# Designing a minibinder for a bacterial peptidase S24 family protein

A strand-borne phenylalanine, with aliphatic side chains nearby, gives this site a hydrophobic face beside exposed strand edges. The target is a bacterial protein containing a peptidase S24/S26A/S26B/S26C domain, and the sequence may cover just one domain. All structures and outcomes here are computed predictions, and none is a laboratory measurement.

Target sequence: MEGYLKVSTSVLKKKKNLFCVKAKGDSMNMANIYGKSIEDGDFVIVDGEDREAASGDYVLSIIDGCANIKRFARDIVNNCFVLLSESTQNYPPIFIDEGDFNSYMINGKVIKVIKKPVFN

Starting binder, 87 residues: EEEEKFILIDEDGNKIPIFDDVDTDGGGDDVSALLILLASAGFDEEDIEKNKEIARRIVAYARKKGKKLTAAEKINYYKKLRREFFQ

Modelled complex:
Amino acid sequence: MEGYLKVSTSVLKKKKNLFCVKAKGDSMNMANIYGKSIEDGDFVIVDGEDREAASGDYVLSIIDGCANIKRFARDIVNNCFVLLSESTQNYPPIFIDEGDFNSYMINGKVIKVIKKPVFN
Amino acid sequence: EEEEKFILIDEDGNKIPIFDDVDTDGGGDDVSALLILLASAGFDEEDIEKNKEIARRIVAYARKKGKKLTAAEKINYYKKLRREFFQ
């Protein structure tokens, strides 16, 4: 059965460049996005125009040609950026020296999670 | 067995494109990652199937050459191929 899901955004005059990823795996199952985690099969709405991440933001990033959803942190003392998993499992952080960072690594901020419908 | 297909619509009635099976730990599909890169770089395209085909060709080219392409190189190849597909 194919259907439509209407997505309500909290951003006034939000228009283009929203996209959605269907999450796979369990590396963000402890995330807290307006009270929701990211579980396998959940839909994650990303604002592709909002690419200036701050510490604590959830982001979609592309590292080595693979898309990731992580929590962003900036370590000003060590001049690096850190992409953190928030999971019941232990996933190591991704460290990016500030000199290696480029604008294509943060591909948008996560703004909403839509839980996968459960069918019985 | 893969029957669950959803179309997401924003508050204005516009479709939100869905990129399937993004592995949250980085083990995912390189065609999907390229499509996400294009979307985030502002390449707004109404024909998702044509963009998927362009992305497949770029990935195939990189694999055939044994070459990792930078994000900038992938975008440049997209621009070239786009003229052929949407002409």

The binder's first strand pairs with the target backbone from Gly3 to Val7, and a long loop follows the target from Cys20 to Lys24. Its first helix lies against target Phe19, the phenylalanine above, and its third reaches target Tyr104. Below, residues belong to the binder unless marked as the target's. Each variant is compared with the working design, the best so far.

## Leucine in place of Phe6, threonine in place of Gly26, tryptophan in place of Ile36

This variant scores far below the starting design and is dropped. In the starting design, Phe6 rests against target Leu5, Phe43, Pro117 and Phe119, and the Gly26 backbone hydrogen-bonds to target Asn68. Ile36, on the first helix, fits among target Phe19, Val21, Leu60 and Ile62. Tryptophan may be too large there, but the variant has no reliable pose and the edits cannot be separated.

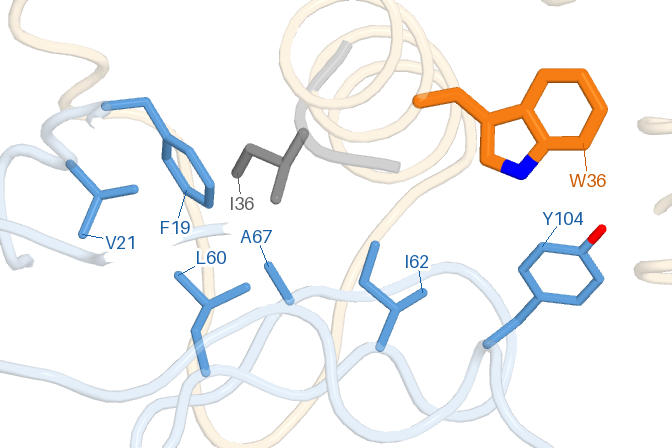
Tryptophan in place of Ile36, overlaid on the earlier pose near target Phe19, Val21, Leu60 and Ile62, with the old side chain gray, the new one orange and target residues blue. These views use one predicted model apiece and draw its polar contacts as dashes; the description keeps to bonds found in a majority of the models.

## Glutamine in place of Pro17, tyrosine in place of Ser40, histidine in place of Lys74

Predicted affinity decreases, and the working design stays. Pro17 normally touches target Phe19 and pairs with the target Cys20 backbone, while Lys74 only grazes target Gly65. Ser40, on the first helix, hydrogen-bonds to target Arg51 and Asn107. A tyrosine ring could crowd that polar spot, though the variant's placement is too uncertain to tell.

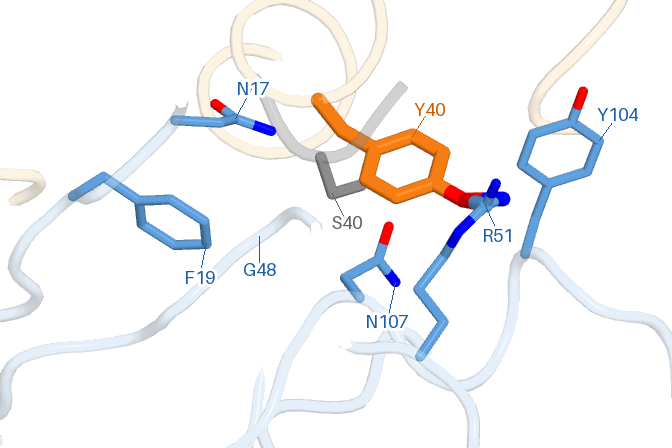
Tyrosine in place of Ser40, near target Asn17, Phe19, Arg51 and Asn107.

## Arginine in place of Asn76

The variant scores level with the working design and is not kept. Neither side chain makes a lasting target contact from this third-helix position, which probably explains the indifference.

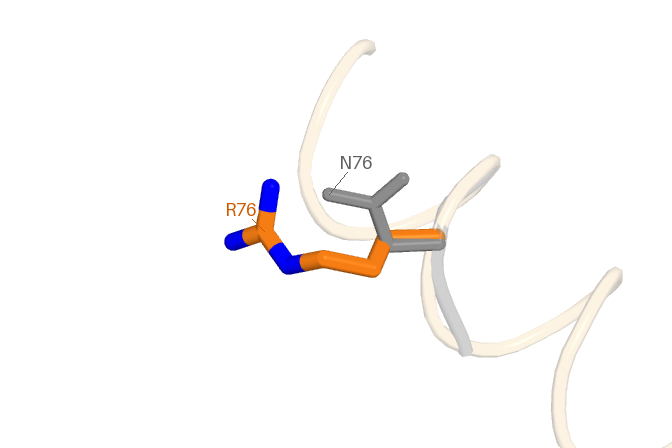
Arginine in place of Asn76, with no target residue close enough to draw.

## Glutamate in place of Asp10, valine in place of Ile18, lysine in place of Ile36, isoleucine in place of Lys74

Predicted affinity decreases sharply, so the edits are discarded. No dependable pose emerges. Asp10 and Lys74 are peripheral in the working design, whereas Ile18 leans on target Cys20 and Phe43. Lysine at 36 is a plausible culprit, since burying a charge in a hydrophobic patch is costly.

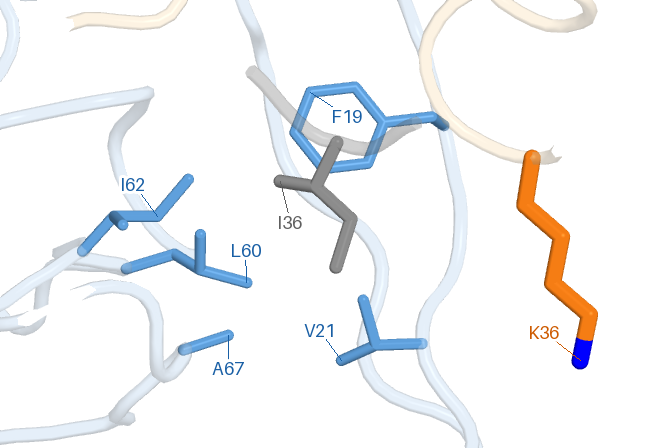
Lysine in place of Ile36, overlaid on the earlier pose near target Phe19, Val21, Leu60 and Ile62.

## Lysine in place of Glu4, phenylalanine in place of Asp20, threonine in place of Ser40, glutamine in place of Gly42

This combination scores well below the working design and is set aside. Before the edits, Glu4 touches target Phe119, while Asp20 and Gly42 skim target Lys22 and Asn17, respectively. Threonine retains the hydroxyl of Ser40 but adds a methyl branch that may fit poorly. Without a trustworthy pose, any of the edits could be responsible.

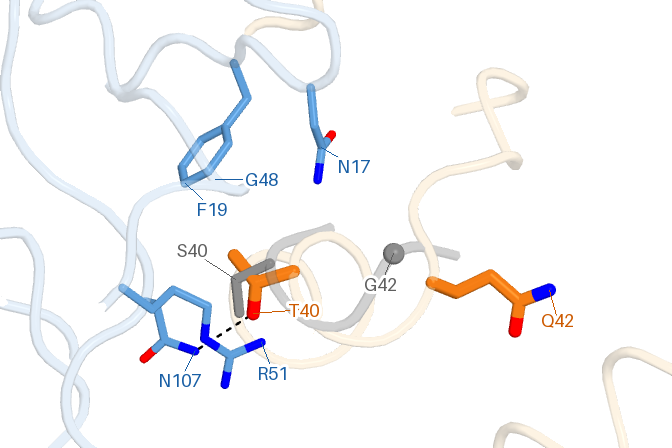
Threonine in place of Ser40 and glutamine in place of Gly42, near target Asn17, Arg51 and Asn107.

## Leucine in place of Ala41

Predicted affinity increases, and this variant becomes the working design. Alanine, on the first helix, only brushes target Arg51, while leucine reaches the ring of target Tyr104. The added nonpolar contact is the likely source of the gain.

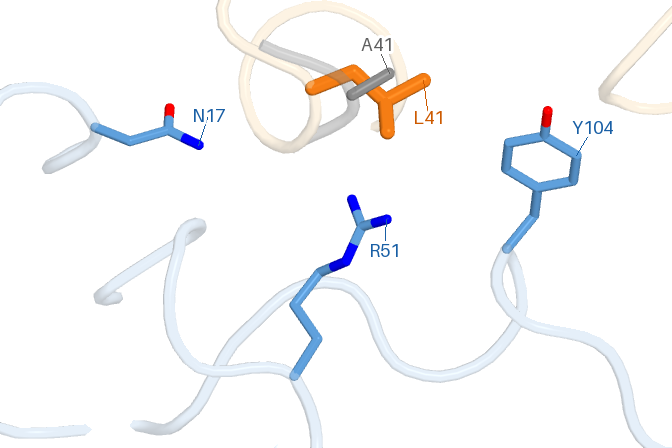
Leucine in place of Ala41, near target Asn17, Arg51 and Tyr104.

## Asparagine in place of Lys5, glutamate in place of Asn14, tyrosine in place of Phe19, tyrosine in place of Asp23

Predicted affinity holds steady, and the edits are not adopted. Tyr19 preserves the ring contact with target Phe19 and the backbone bonds to target Cys20 and Lys22. Tyr23 settles against target Lys24, position 5 trades a backbone bond to target Gly3 for contact with target Glu2, and position 14 stays clear of the interface.

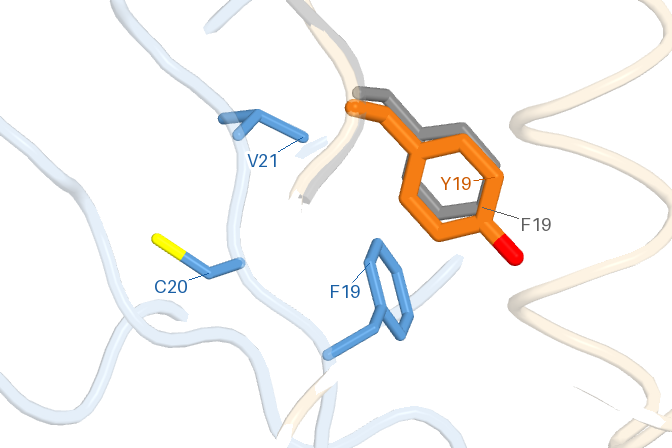
Tyrosine in place of Phe19, beside target Phe19, Cys20 and Val21.

## Tyrosine in place of Glu3, glutamate in place of Asp30, isoleucine in place of Ser32

The variant scores above the working design and replaces it. The contacts do not explain why. Positions 3 and 32 hold no persistent target contact before or after, and Glu30 only skirts the target from Asp64 to Cys66. Ile36 even loses touch with target Val21 and Ile62.

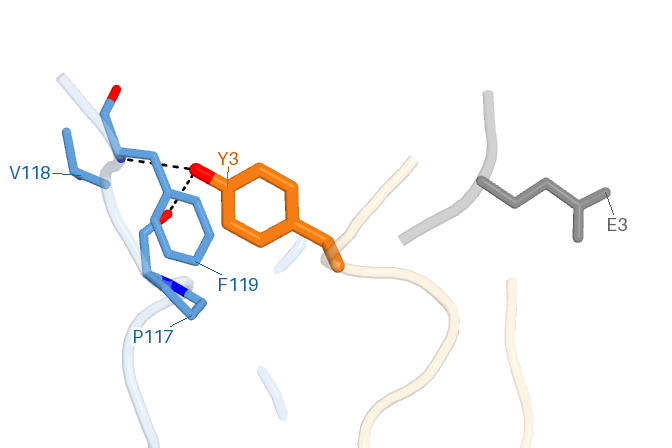
Tyrosine in place of Glu3, with the old binder overlaid on the new pose, near target Pro117, Val118 and Phe119.

## Glutamate in place of Pro17, methionine in place of Leu37, lysine in place of Leu41, glutamate in place of Ala71

Predicted affinity decreases, and the edits are left behind. Leu37, Leu41 and Ala71 all lie against target Tyr104, and none of their replacements does. Met37 meets target Ile62 instead, and the unedited Ile75 also leaves the tyrosine. Losing this nonpolar cluster probably hurts, although Glu17 also gives up proline's contact with target Phe19.

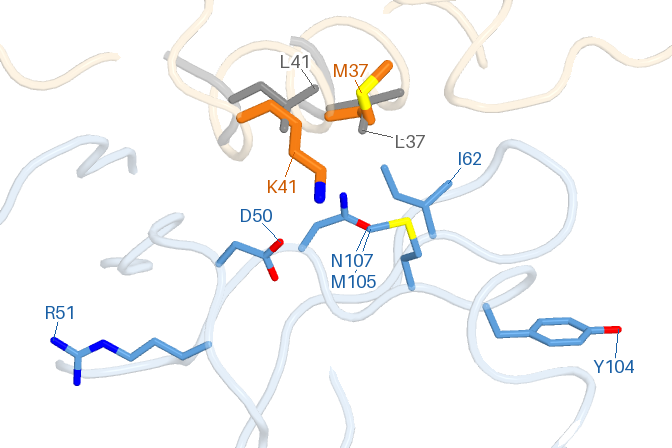
Lysine in place of Leu41 and methionine in place of Leu37, near target Arg51, Ile62 and Tyr104.

## Lysine in place of Phe6, tyrosine in place of Ile9, glycine in place of Ala71

The result is about even with the working design, which stays. Lys6 exchanges the ring's hydrophobic contacts for a hydrogen bond to the target Met1 backbone, and Tyr9 loses the strand pairing with target Leu5 and Val7. Gly71 scarcely reaches target Tyr104. New contacts from Ala72 to that tyrosine and from Ala39 to target Phe19 may compensate.

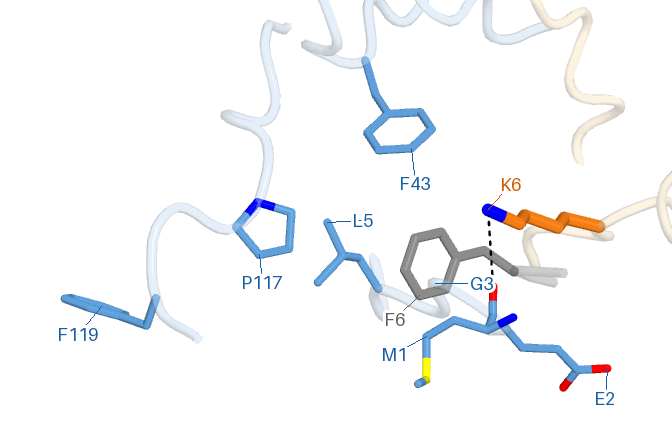
Lysine in place of Phe6, near target Met1, Leu5, Phe43 and Phe119.

## Alanine in place of Gly27, arginine in place of Ala33, alanine in place of Ile36

Predicted affinity decreases steeply, leaving no credible pose, and the variant is dropped. In the working design, Ala33 sits against target Cys66, with Gly27 nearby. Arginine may overfill that space, while alanine at 36 is probably too short to cover target Phe19 and Leu60. Either could contribute.

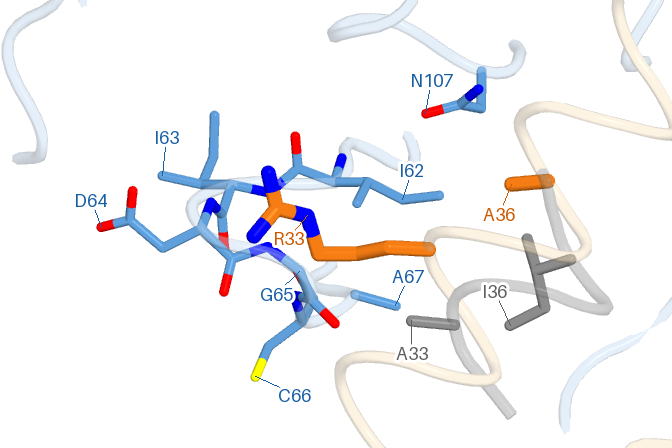
Alanine in place of Ile36 and arginine in place of Ala33, overlaid on the earlier pose near target Ile62, Cys66 and Ala67.

## Methionine in place of Leu8, threonine in place of Ile18, proline in place of Asp23, alanine in place of Asp25

Together these edits score above the working design, and all are carried forward. On the first strand, Met8 retains leucine's contacts with target Leu5 and Cys20 and adds target Val7 and Phe43. Thr18 still touches target Cys20 and Phe43, and Pro23 remains marginal. Ala25 gives up a salt bridge with target Lys70 but keeps its backbone bond to target Ser27. Flexible methionine may fill the hydrophobic surface better, though no edit can take sole credit.

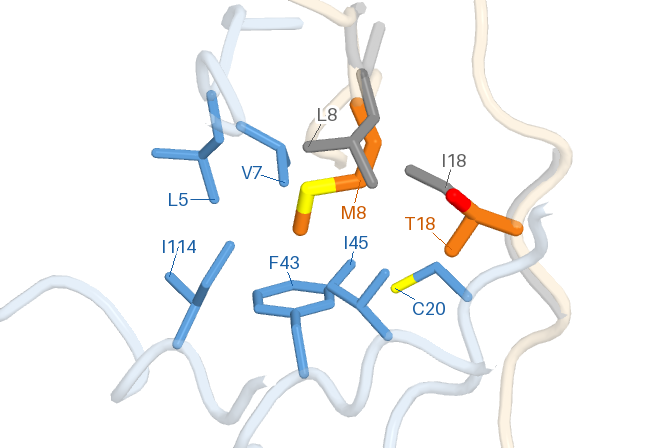
Methionine in place of Leu8 and threonine in place of Ile18, near target Leu5, Val7, Cys20 and Phe43.

## Glutamine in place of Gly28, aspartate in place of Glu30, valine in place of Ile36

The variant scores far below the working design and is discarded. Its pose is unresolved. Gly28 and Glu30 make only glancing contacts around target Cys66 beforehand, while valine shortens the side chain facing target Phe19 and Leu60. Larger, charged and smaller residues at 36 have all accompanied large predicted losses, which suggests a close fit, though each came with other edits.

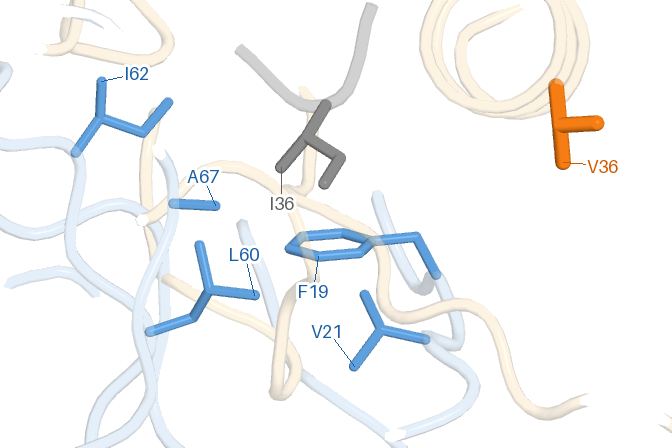
Valine in place of Ile36, overlaid on the earlier pose near target Phe19, Val21 and Leu60.

## Leucine in place of Phe6, glycine in place of Ala71, arginine in place of Asn76

Predicted affinity is essentially unchanged, so the working design stands. Leu6 keeps only target Phe43 and Pro117 from the ring's contacts, and Arg76 stays off the target. Gly71 and Ile75 ease away from target Tyr104, perhaps offset by a new salt bridge between Lys68 and target Asp64.

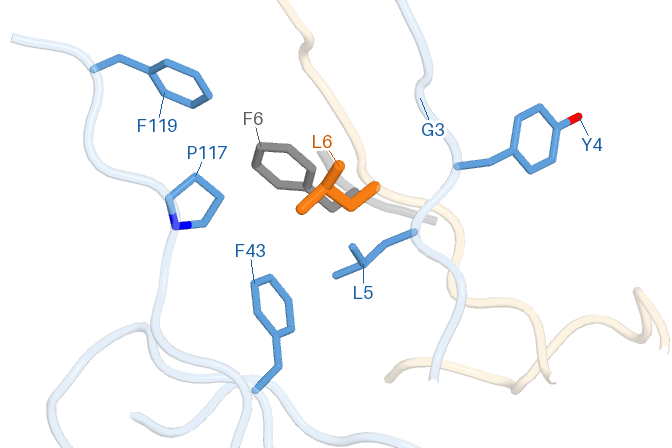
Leucine in place of Phe6, near target Leu5, Phe43, Pro117 and Phe119.

## Aspartate in place of Glu11, alanine in place of Val22, alanine in place of Glu30

A large decrease in predicted affinity rules this variant out. Asp11 loses glutamate's contact with target Lys6 and its hydrogen bond to target Ser8, bonding instead to the backbone of target Thr9 and Ser10. Ala22 keeps valine's contacts, and Ala30 stays peripheral. The unedited Thr24 loses contact with target Met28 and a backbone bond to target Ile69. The loop may be loosening, but these shifts only partly explain so large a loss.

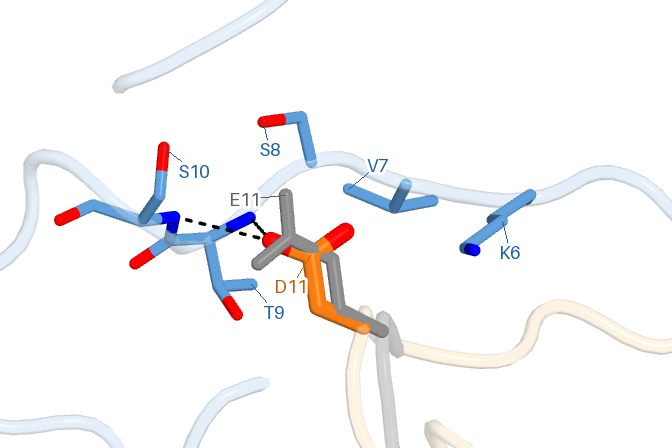
Aspartate in place of Glu11, beside target Lys6, Ser8, Thr9 and Ser10.

## Methionine in place of Ala33

This lone edit scores far below the working design and is not kept. No convincing pose remains. Alanine's methyl group sits directly against target Cys66, so a long side chain probably pushes the first helix away. The same reasoning fits the earlier arginine.

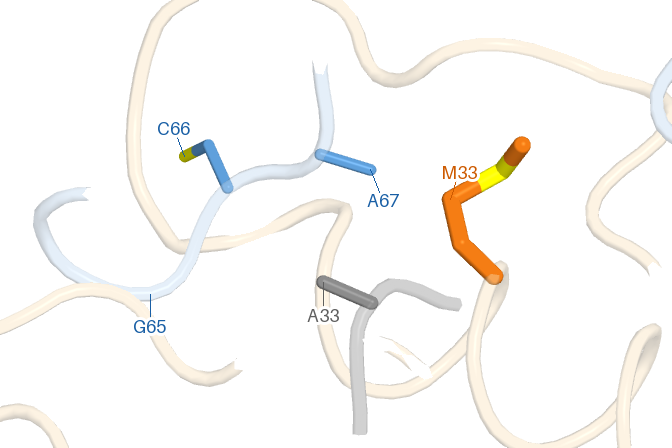
Methionine in place of Ala33, overlaid on the earlier pose near target Gly65, Cys66 and Ala67.

## Leucine in place of Phe6, glycine in place of Ala71, glutamate in place of Lys80

The variant scores on a par with the working design and is not adopted. Leu6 touches just target Gly3 and Pro117, and Gly71 and Ile75 again draw back from target Tyr104. Position 80 makes no regular target contact with either charge.

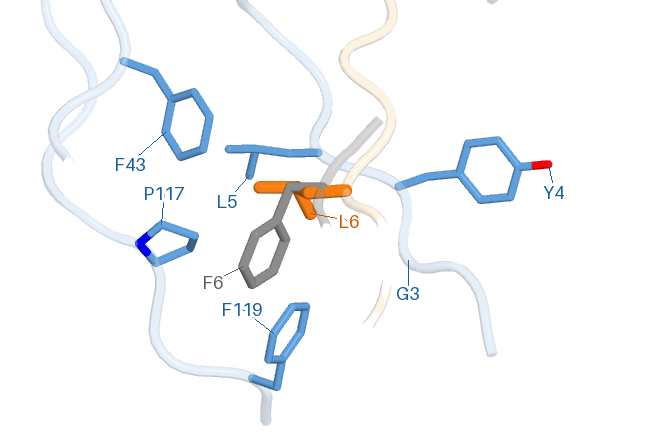
Leucine in place of Phe6, near target Gly3, Phe43 and Pro117.

## Leucine in place of Phe6

Predicted affinity barely moves, and Phe6 stays. Leucine keeps target Gly3, Phe43 and Pro117 but loses target Leu5 and Phe119, while Lys68 gains a salt bridge with target Asp64. The ring appears dispensable, so the large loss in the first variant more likely involves Thr26 or Trp36.

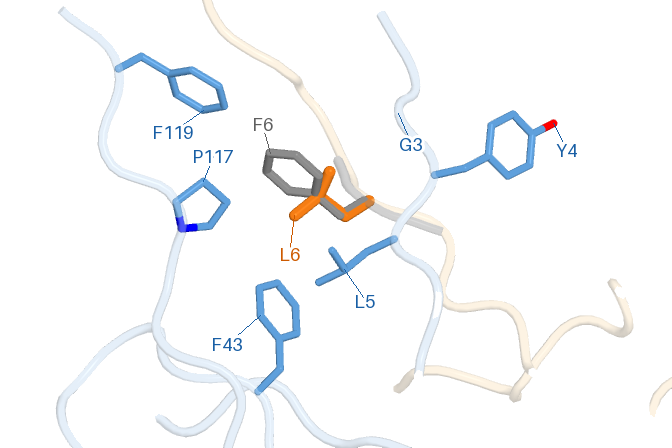
Leucine in place of Phe6, near target Gly3, Leu5, Phe43 and Phe119.

## The resulting design

The best design carries Tyr3, Met8, Thr18, Pro23, Ala25, Glu30, Ile32 and Leu41. It scores far above the starting design, and its interface is predicted with confidence.

Final sequence: EEYEKFIMIDEDGNKIPTFDDVPTAGGGDEVIALLILLASLGFDEEDIEKNKEIARRIVAYARKKGKKLTAAEKINYYKKLRREFFQ

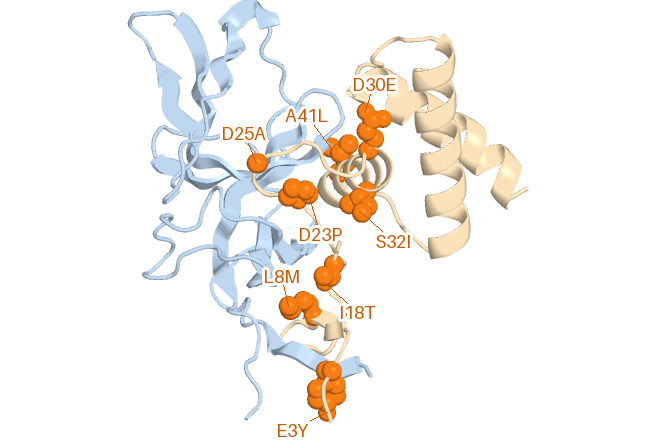
The final complex, with the target pale blue, the binder pale orange and side chains that differ from the start as orange spheres.

## What this target wants from a binder

The predictions favor a binder that pairs its backbone with the target's edges, through positions 5 to 9 on the first strand and 17 to 24 in the loop. Methionine at 8 suits the hydrophobic surface around target Cys20 and Phe43, while position 6 tolerates a smaller side chain.

On the first helix, they favor small alanine at 33 against target Cys66 and nonpolar leucine at 41 against target Tyr104. These choices have the clearest support, from single edits. Combined edits also point to keeping isoleucine at 36 against target Phe19 and Leu60, and serine at 40 beside target Arg51 and Asn107.

The predictions argue against bulk at 33, a change of size or charge at 36, and charged residues in the cluster around target Tyr104. Shortening Glu11, Val22 and Glu30 together is also disfavored, while the edits tried at 76 and 80 offer no predicted gain.